# Editing a minibinder against an Amycolatopsis DUF3024 domain-containing protein

Target, the DUF3024 domain-containing protein: MSPIPELQQRQIDRWCERRVPAGQRGEYSVMSRWRGRIVTLVERRAAWASGGAAERPFAQLRYGLDEMWSLYYLADAGRWRPYPRSVPEISPVPLLDDLDRGAETGYFFQWLSPC

Starting minibinder, 81 residues: MPPISREELRRILNEIDLRRPAGLREARRRLRAAARASGSDAAVRALFVDVYVELYEEDGGGDDEDFVRDIARQWIAELLA

Co-folded model of the target and the binder:
């Protein structure tokens, strides 16, 4: 029994798939790593693999026992903290929209290389 | 022999797709077998929670370990139910 609605899982996965520019699929990807109610979004870049680091987590979504989603960012100490510009939501979609807007603010490590 | 190793629990949490029915059934089967072999659900639950928290800390952790432990306790309870 998965506690997370299948539609919401697909919404997160599709968001990850859509974050990869067509010309960069072999060089850059966004993936989801699921551990029950906690999903960590990671970016992977081929250049990082040659430099030792293969993945860089940039966001975390948490599906609480109250069936609400919350968005977390990776703070300076390498610890997850609630994203202050977001509120808990019954759907992950508004939080994924917050992630797209958040890329401009530097809270999330999306598209770090201009390749 | 311990009922299930930390390394096996890490493999279940990292490598089995628990979002898919087949992965969920496989994880439940392994965890239930370990609980039966040990004669103690409590031992399997405790180890699962510790390993889950260990992986959570490796992923960056956070400031609310109690929340993470509650999630892990609920999840293993559901898996062993």
């Amino acid at each position: 029994m998965s506690p997370i609605p299948e539609l919401q899982q697909r919404q997160i996965d599709r968001w990850c798939e859509r974050r990869v520019p067509a010309g960069q699929r072999g060089e850059y990807s966004v993936m989801s790593r699921w551990r029950g109610r906690i999903v960590t979004l990671v970016e992977r870049r081929a250049a990082w693999a040659s430099g030792g680091a293969a993945e860089r987590p940039f966001a975390q979504l948490r599906y609480g026992l109250d069936e609400m989603w919350s968005l977390y960012y990776l703070a300076d100490a390498g610890r997850w903290r609630p994203y202050p510009r977001s509120v808990p939501e019954i759907s992950p979609v508004p939080l994924l929209d917050d992630l797209d807007r958040g890329a401009e603010t530097g809270y999330f490590f999306q598209w770090l290389s201009p390749c | 022999m311990p009922p299930i190793s930390r390394e096996e629990l890490r493999r279940i949490l990292n490598e089995i797709d628990l979002r898919r029915p087949a992965g969920l059934r496989e994880a439940r089967r392994r965890l239930r077998a370990a609980a039966r072999a040990s004669g103690s659900d409590a031992a399997v639950r405790a180890l699962f929670v510790d390993v889950y928290v260990e992986l959570y800390e490796e992923d960056g952790g956070g400031d609310d370990e109690d929340f993470v432990r509650d999630i892990a306790r609920q999840w293993i309870a559901e898996l062993l139910a």

All structures are computer models, and the binding effects are predicted from them rather than measured.

## p.Asn14Trp and p.Glu57Val

Problem: Where does this design stand in predicted binding relative to the parent sequence (the best so far, initially the starting minibinder)?

Solution: Far behind. In the parent, binder Asn14 (helix 1) hydrogen-bonds to target Arg35, and binder Glu57 (helix 3) forms a salt bridge with target Arg79. The variant cannot be placed reliably, perhaps because hydrophobic replacements suit these arginines poorly.

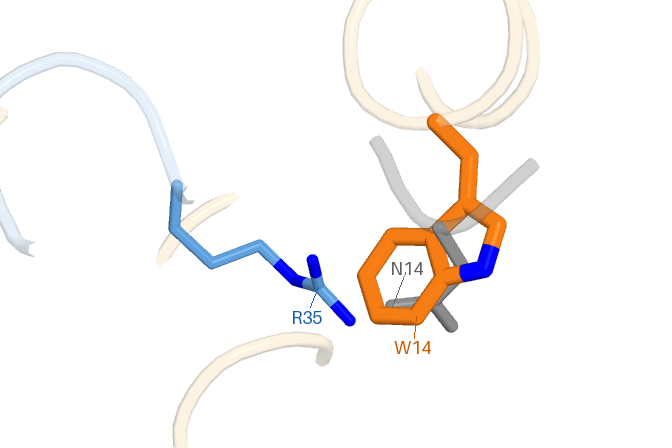
p.Asn14Trp near target Arg35, with the old side chain gray, the new one orange and target residues blue. In every panel, a dashed line is a polar contact in that particular model; the description keeps to bonds found in a majority of the models.

## p.Val68Thr and p.Gln74Asp

Problem: Do these edits give the target a stronger predicted partner?

Solution: No, a weaker one. In the parent's helix 4, Val68 grazes target Ile38 and Gln74 rests against target Leu65. Added polarity and charge may suit these greasy neighbours badly, though the variant's position is uncertain.

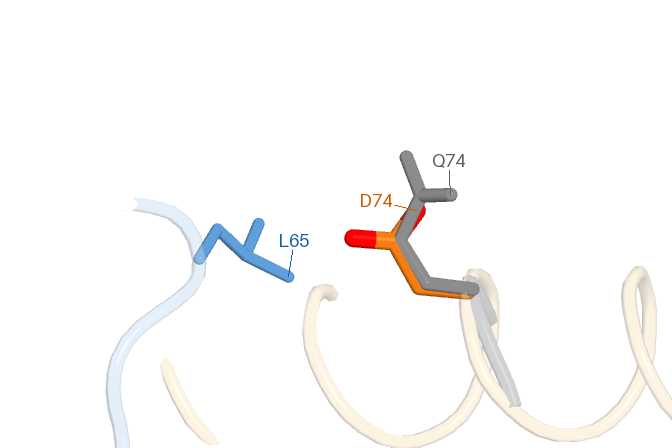
p.Gln74Asp near target Leu65, overlaid on the parent's pose.

## p.Arg19Phe and p.Tyr52Leu

Problem: If only improved binding counts, does this design qualify?

Solution: It doesn't; predicted binding falls sharply. The binder's loop residue Arg19 lies against target Gln9 and Trp34 and pairs with target Asp13. Its helix 3 Tyr52 leans on target Arg35 and hydrogen-bonds to that residue's backbone. Neither replacement can supply those polar bonds, which may explain why no dependable complex emerges.

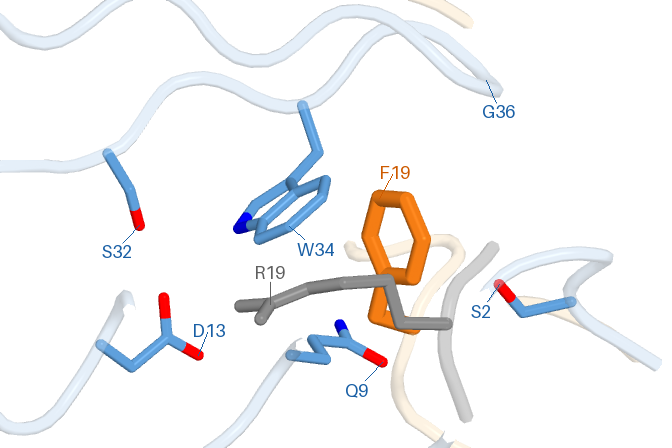
p.Arg19Phe near target Gln9, Asp13 and Trp34.

## p.Asp63Pro and p.Trp75Ser

Problem: Would you expect these edits to help the binder engage the target?

Solution: No, they should hinder it greatly. The binder's loop residue Asp63 pairs with target Arg81, and its helix 4 Trp75 covers target Arg35 and Gly36. The new arrangement is unresolved, but proline removes a charge and restricts the backbone, while serine offers little packing surface.

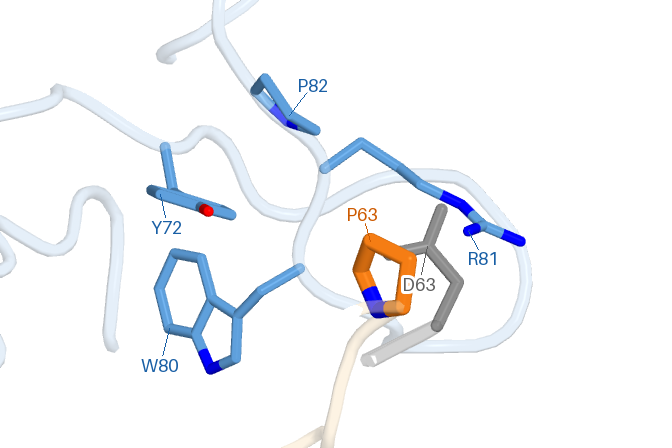
p.Asp63Pro near target Trp80, Arg81 and Pro82.

## p.Leu55Gln and p.Gly60Gln

Problem: Do these edits make a better or a worse binder in the model?

Solution: A worse one. Binder Leu55 (helix 3) sits against target Arg35, and the binder's loop Gly60 skims target Gly78, Arg79 and Trp80. Glutamines might weaken that packing or crowd the loop; the modelled placement is too doubtful to tell.

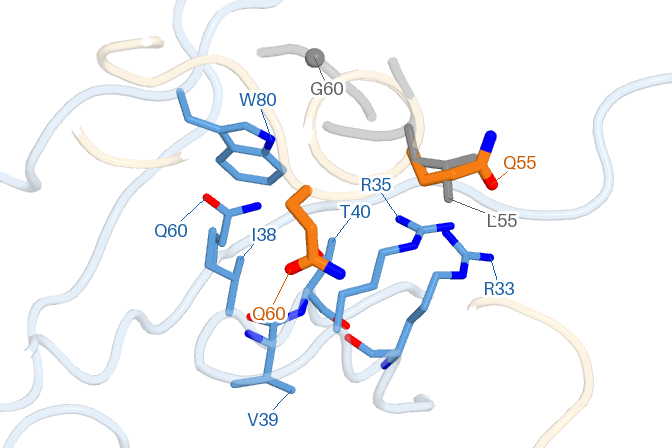
p.Leu55Gln and p.Gly60Gln near target Arg35 and Trp80, overlaid on the parent's pose.

## p.Leu13Phe and p.Asp59Glu

Problem: Where does this design stand against the parent sequence?

Solution: Ahead in predicted binding, so both edits carry forward. Binder Leu13 (helix 1) only brushes target Arg35, whereas Phe13 makes a backbone hydrogen bond to it. In helix 3, Glu59 keeps Asp59's salt bridge to target Arg35 and backbone hydrogen bond to target Trp80. The larger ring or longer acid may improve the fit.

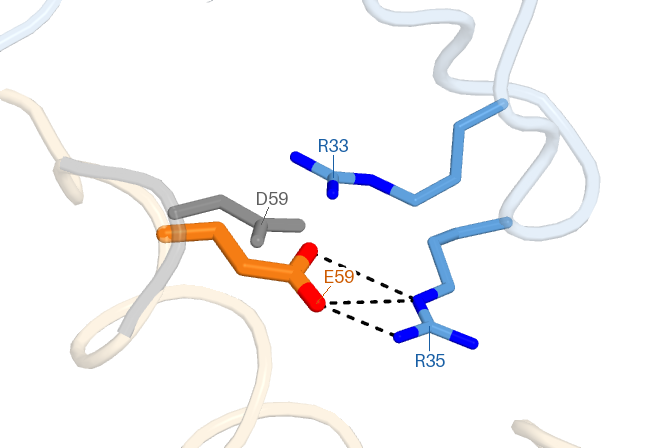
p.Asp59Glu near target Arg33 and Arg35.

## p.Ala42Glu and p.Val53Ala

Problem: Could you check whether this design is a stronger predicted partner?

Solution: No, it is weaker. Neither helix 3 position touches the target consistently, before or after. Binder Ile71 loses its packing against target Ile38, but the contacts offer no clear cause.

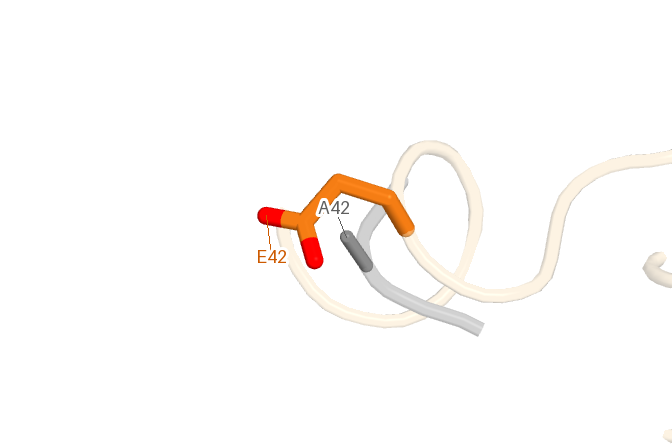
p.Ala42Glu, with no target residue close enough to draw.

## p.Val53Ala and p.Trp75Phe

Problem: Does this pair qualify as an improvement?

Solution: It doesn't; predicted binding drops steeply. Binder Val53 has no lasting target contact, while binder Trp75 covers target Arg35 and Gly36. The variant finds no trustworthy placement. Both designs containing Ala53 fall behind, hinting that valine supports the binder's fold, though neither isolates it.

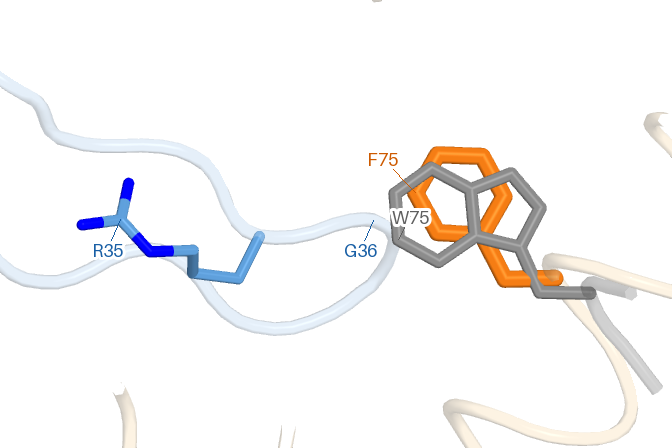
p.Trp75Phe near target Arg35 and Gly36.

## p.Asp70Trp and p.Glu78Leu

Problem: Should these edits help engagement?

Solution: No, they are expected to hinder it badly. In the binder's helix 4, Asp70 lightly touches target Leu65, and Glu78 grazes target Met1 and Pro3. The variant's docking is unclear. Removing acids may be costly against this arginine-rich surface, but such faint contacts explain little.

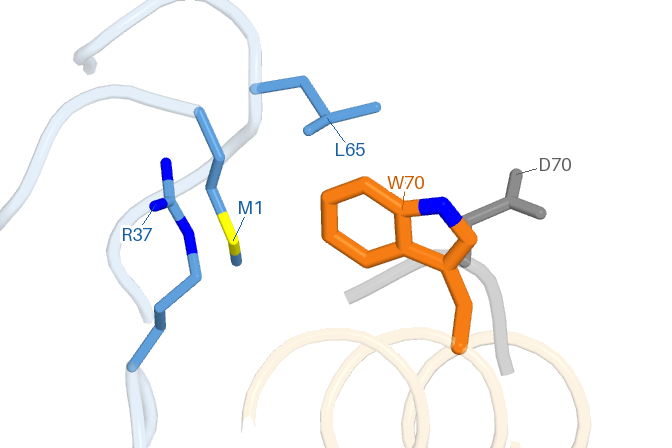
p.Asp70Trp near target Met1, Arg37 and Leu65.

## p.Asn14Arg and p.Glu59Ala

Problem: Is the predicted result a better or a worse binder?

Solution: A much worse one. Binder Asn14 and Glu59 both engage target Arg35 in the parent sequence. The edits put a positive charge near that arginine and remove its acidic partner, plausibly explaining why the model cannot settle on a complex.

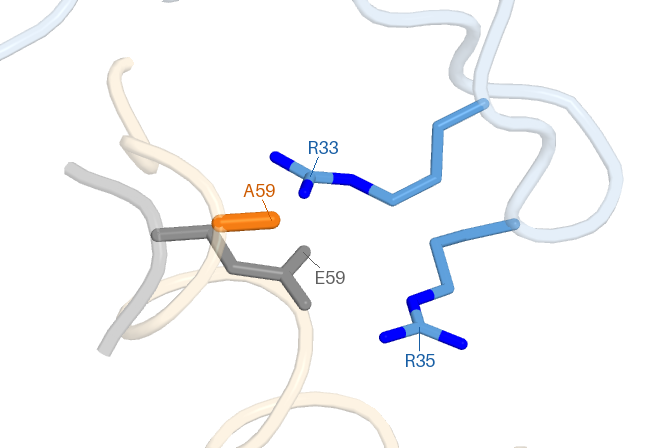
p.Glu59Ala near target Arg33 and Arg35, overlaid on the parent's pose.

## p.Pro3Arg and p.Trp75Phe

Problem: Where do these edits leave the binder relative to the parent sequence?

Solution: Far ahead in predicted binding, and both are kept. Binder position 3, in a loop, has no stable target contact either way. Phe75 covers target Arg35 and Gly36 as tryptophan does.

Elsewhere, binder Phe13 now packs against target Arg35, binder Tyr56 switches its hydrogen bond from target Arg62 to Gln60, and binder Gly61 gains a backbone hydrogen bond to target Trp80. Binder Glu59 loses its bond to that tryptophan, and binder Glu57 its bridge to target Arg79.

The smaller ring may let the interface resettle. Yet Phe75 fares badly alongside Ala53, so the accompanying edit matters.

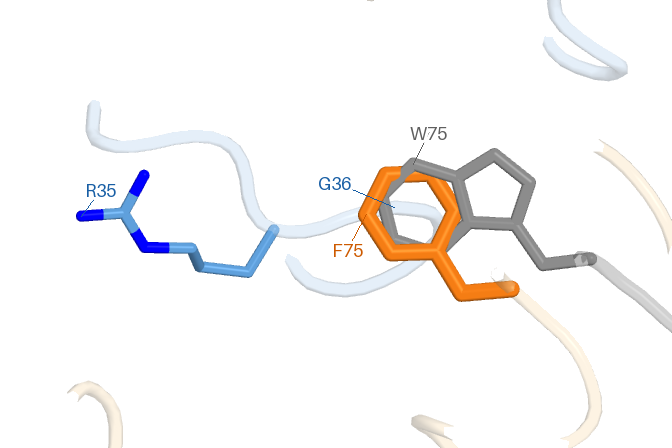
p.Trp75Phe beside target Arg35 and Gly36.

## p.Glu15Asp and p.Ile16Tyr

Problem: Does this design offer the target a stronger predicted partner?

Solution: No, a far weaker one. These positions, where the binder's helix 1 becomes a loop, make no persistent target contact in either design. The effect looks indirect: binder Phe13 loses its packing on target Arg35 and binder Tyr56 its bond to target Gln60. Rearranged loop contacts, including a bridge from binder Asp64 to target Arg62, apparently fail to compensate.

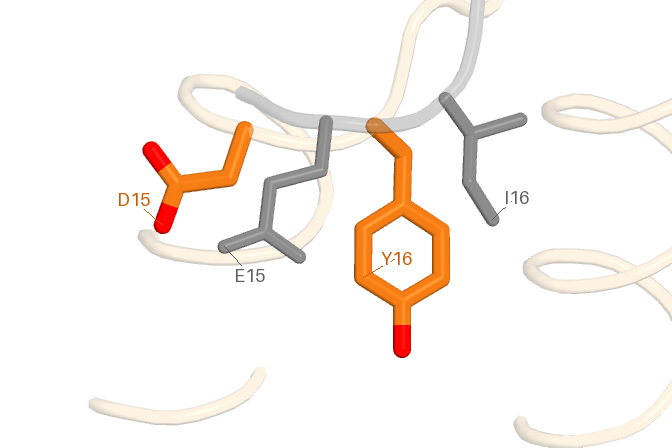
p.Glu15Asp and p.Ile16Tyr, with no target residue near enough to show.

## p.Ala46Glu and p.Ile71Ala

Problem: With budget only for improvements, does this design qualify?

Solution: It qualifies; predicted binding rises, and it becomes the parent sequence. Binder position 46 (helix 3) lacks regular target contact throughout. In helix 4, Ile71 presses on target Ile38, which Ala71 only grazes. Binder Phe67 now packs there, and binder Glu78 meets target Pro3. Alanine may make room for this fit, although the added acid could also contribute.

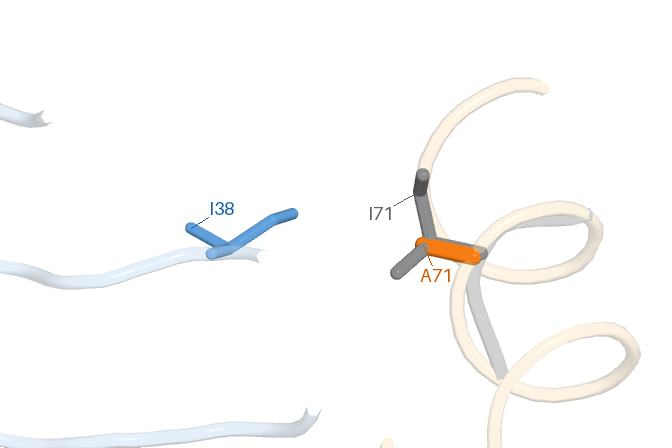
p.Ile71Ala near target Ile38.

## p.Arg19Lys and p.Phe67Tyr

Problem: Would you expect these edits to aid engagement?

Solution: No, they should hinder it severely. Binder Lys19 keeps arginine's contacts with target Asp13 and Trp34 but loses target Gln9. Binder Tyr67, like phenylalanine, lies against target Ile38 and Arg62. Some contacts form elsewhere, while binder Gly61 loses its bond to target Trp80 and binder Asp64 its bridge to target Arg79. These shifts only partly explain so large a drop.

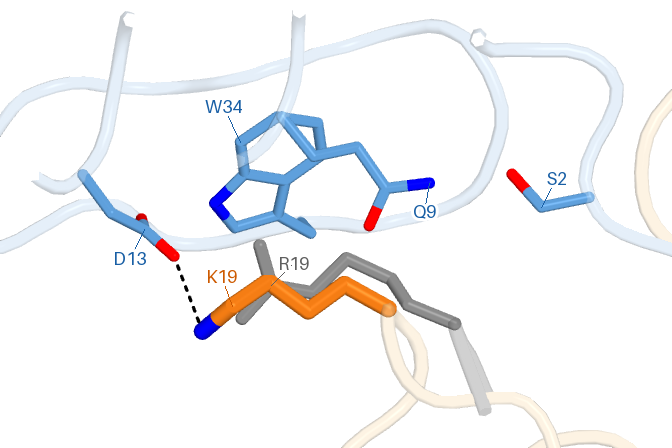
p.Arg19Lys near target Gln9, Asp13 and Trp34.

## p.Leu24Asp and p.Glu59Trp

Problem: Does the model make this a better or a worse binder?

Solution: A far worse one, with no reliable placement. In the parent sequence, Leu24 (helix 2) nestles against target Met1, and Glu59 now bridges target Arg33 and Arg35. Aspartate probably suits methionine poorly, and tryptophan cannot form salt bridges.

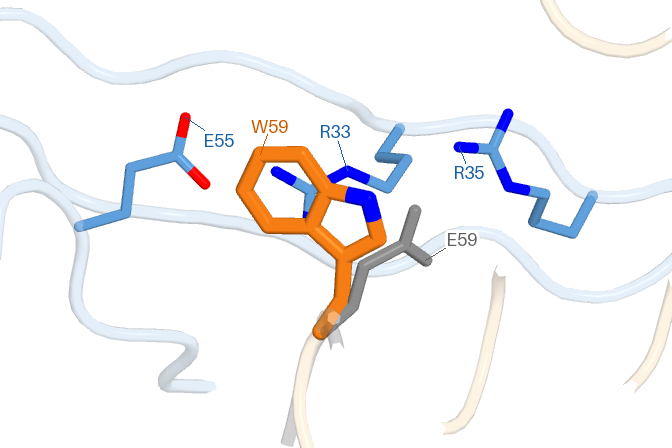
p.Glu59Trp near target Arg33 and Arg35, overlaid on the parent's pose.

## p.Tyr56Val and p.Glu59Gln

Problem: Where does this design fall relative to the parent sequence?

Solution: Far behind in predicted binding, and its orientation is uncertain. Binder Tyr56 (helix 3) rests on target Ile38 and hydrogen-bonds to target Gln60; valine lacks its reach and hydroxyl. Gln59 keeps glutamate's shape without the charge that pairs with target Arg33 and Arg35. Either loss could matter.

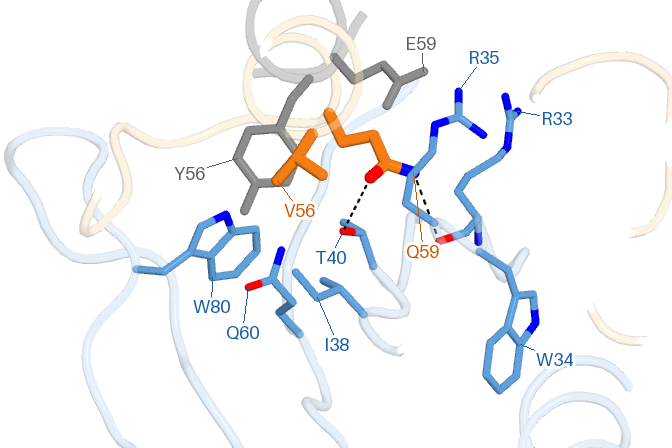
p.Tyr56Val and p.Glu59Gln near target Arg33, Arg35, Ile38 and Gln60.

## p.Arg20Phe and p.Gly62Ala

Problem: Do these edits yield a stronger predicted partner?

Solution: No, a much weaker one. Both sit in binder loops: Arg20 has no sustained target contact, while Gly62 hydrogen-bonds to target Trp80, backbone to backbone. Alanine may disfavor the bend this requires, but there is no convincing complex to check.

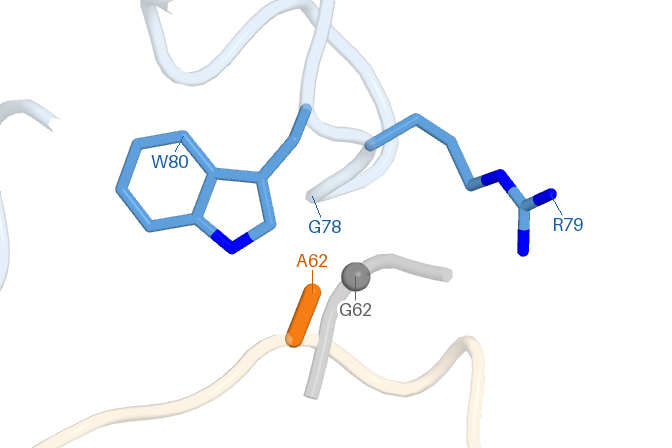
p.Gly62Ala near target Gly78, Arg79 and Trp80, overlaid on the parent's pose.

## What the target wants from a binder

The best design carries p.Pro3Arg, p.Leu13Phe, p.Ala46Glu, p.Asp59Glu, p.Ile71Ala and p.Trp75Phe. It is predicted to bind far better than the starting minibinder, with a confidently modelled interface.

Final sequence: MPRISREELRRIFNEIDLRRPAGLREARRRLRAAARASGSDAAVRELFVDVYVELYEEEGGGDDEDFVRDAARQFIAELLA

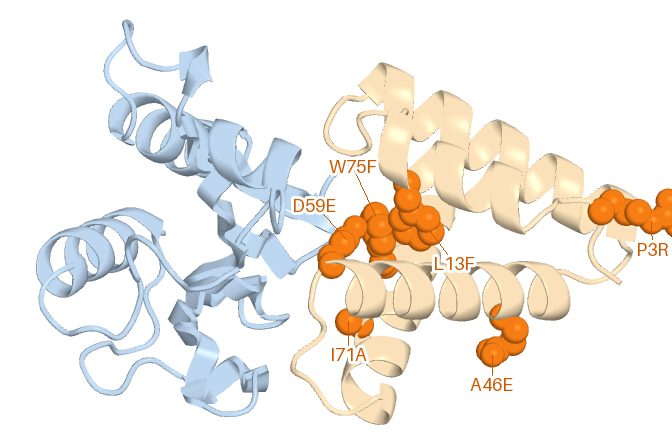
The final complex, with the target pale blue, the binder pale orange and changed side chains as orange spheres.

Because edits come in pairs, individual preferences are inferences. The predictions favor surrounding target Arg35 with an acid at binder position 59, which also reaches target Arg33, hydrogen bonds from binder Phe13, Asn14 and Tyr52, and aromatic packing from binder Tyr52 and Phe75.

They also favor binder Tyr56 and Phe67 against target Ile38, with a small side chain at 71. Binder Gly61 and Gly62 hold target Trp80 through backbone bonds, while binder Asp63, Asp64 and Glu78 pair with target Arg62, Arg79 and Arg37, respectively. Binder Arg19 complements target Asp13 and Trp34, and binder Leu24 and Gln74 offer uncharged surfaces to target Met1 and Leu65.

The predictions discourage neutralizing binder position 59, placing acids against hydrophobic target residues and replacing the loop glycines. Even binder positions without target contact, such as 15, 16 and 53, call for caution.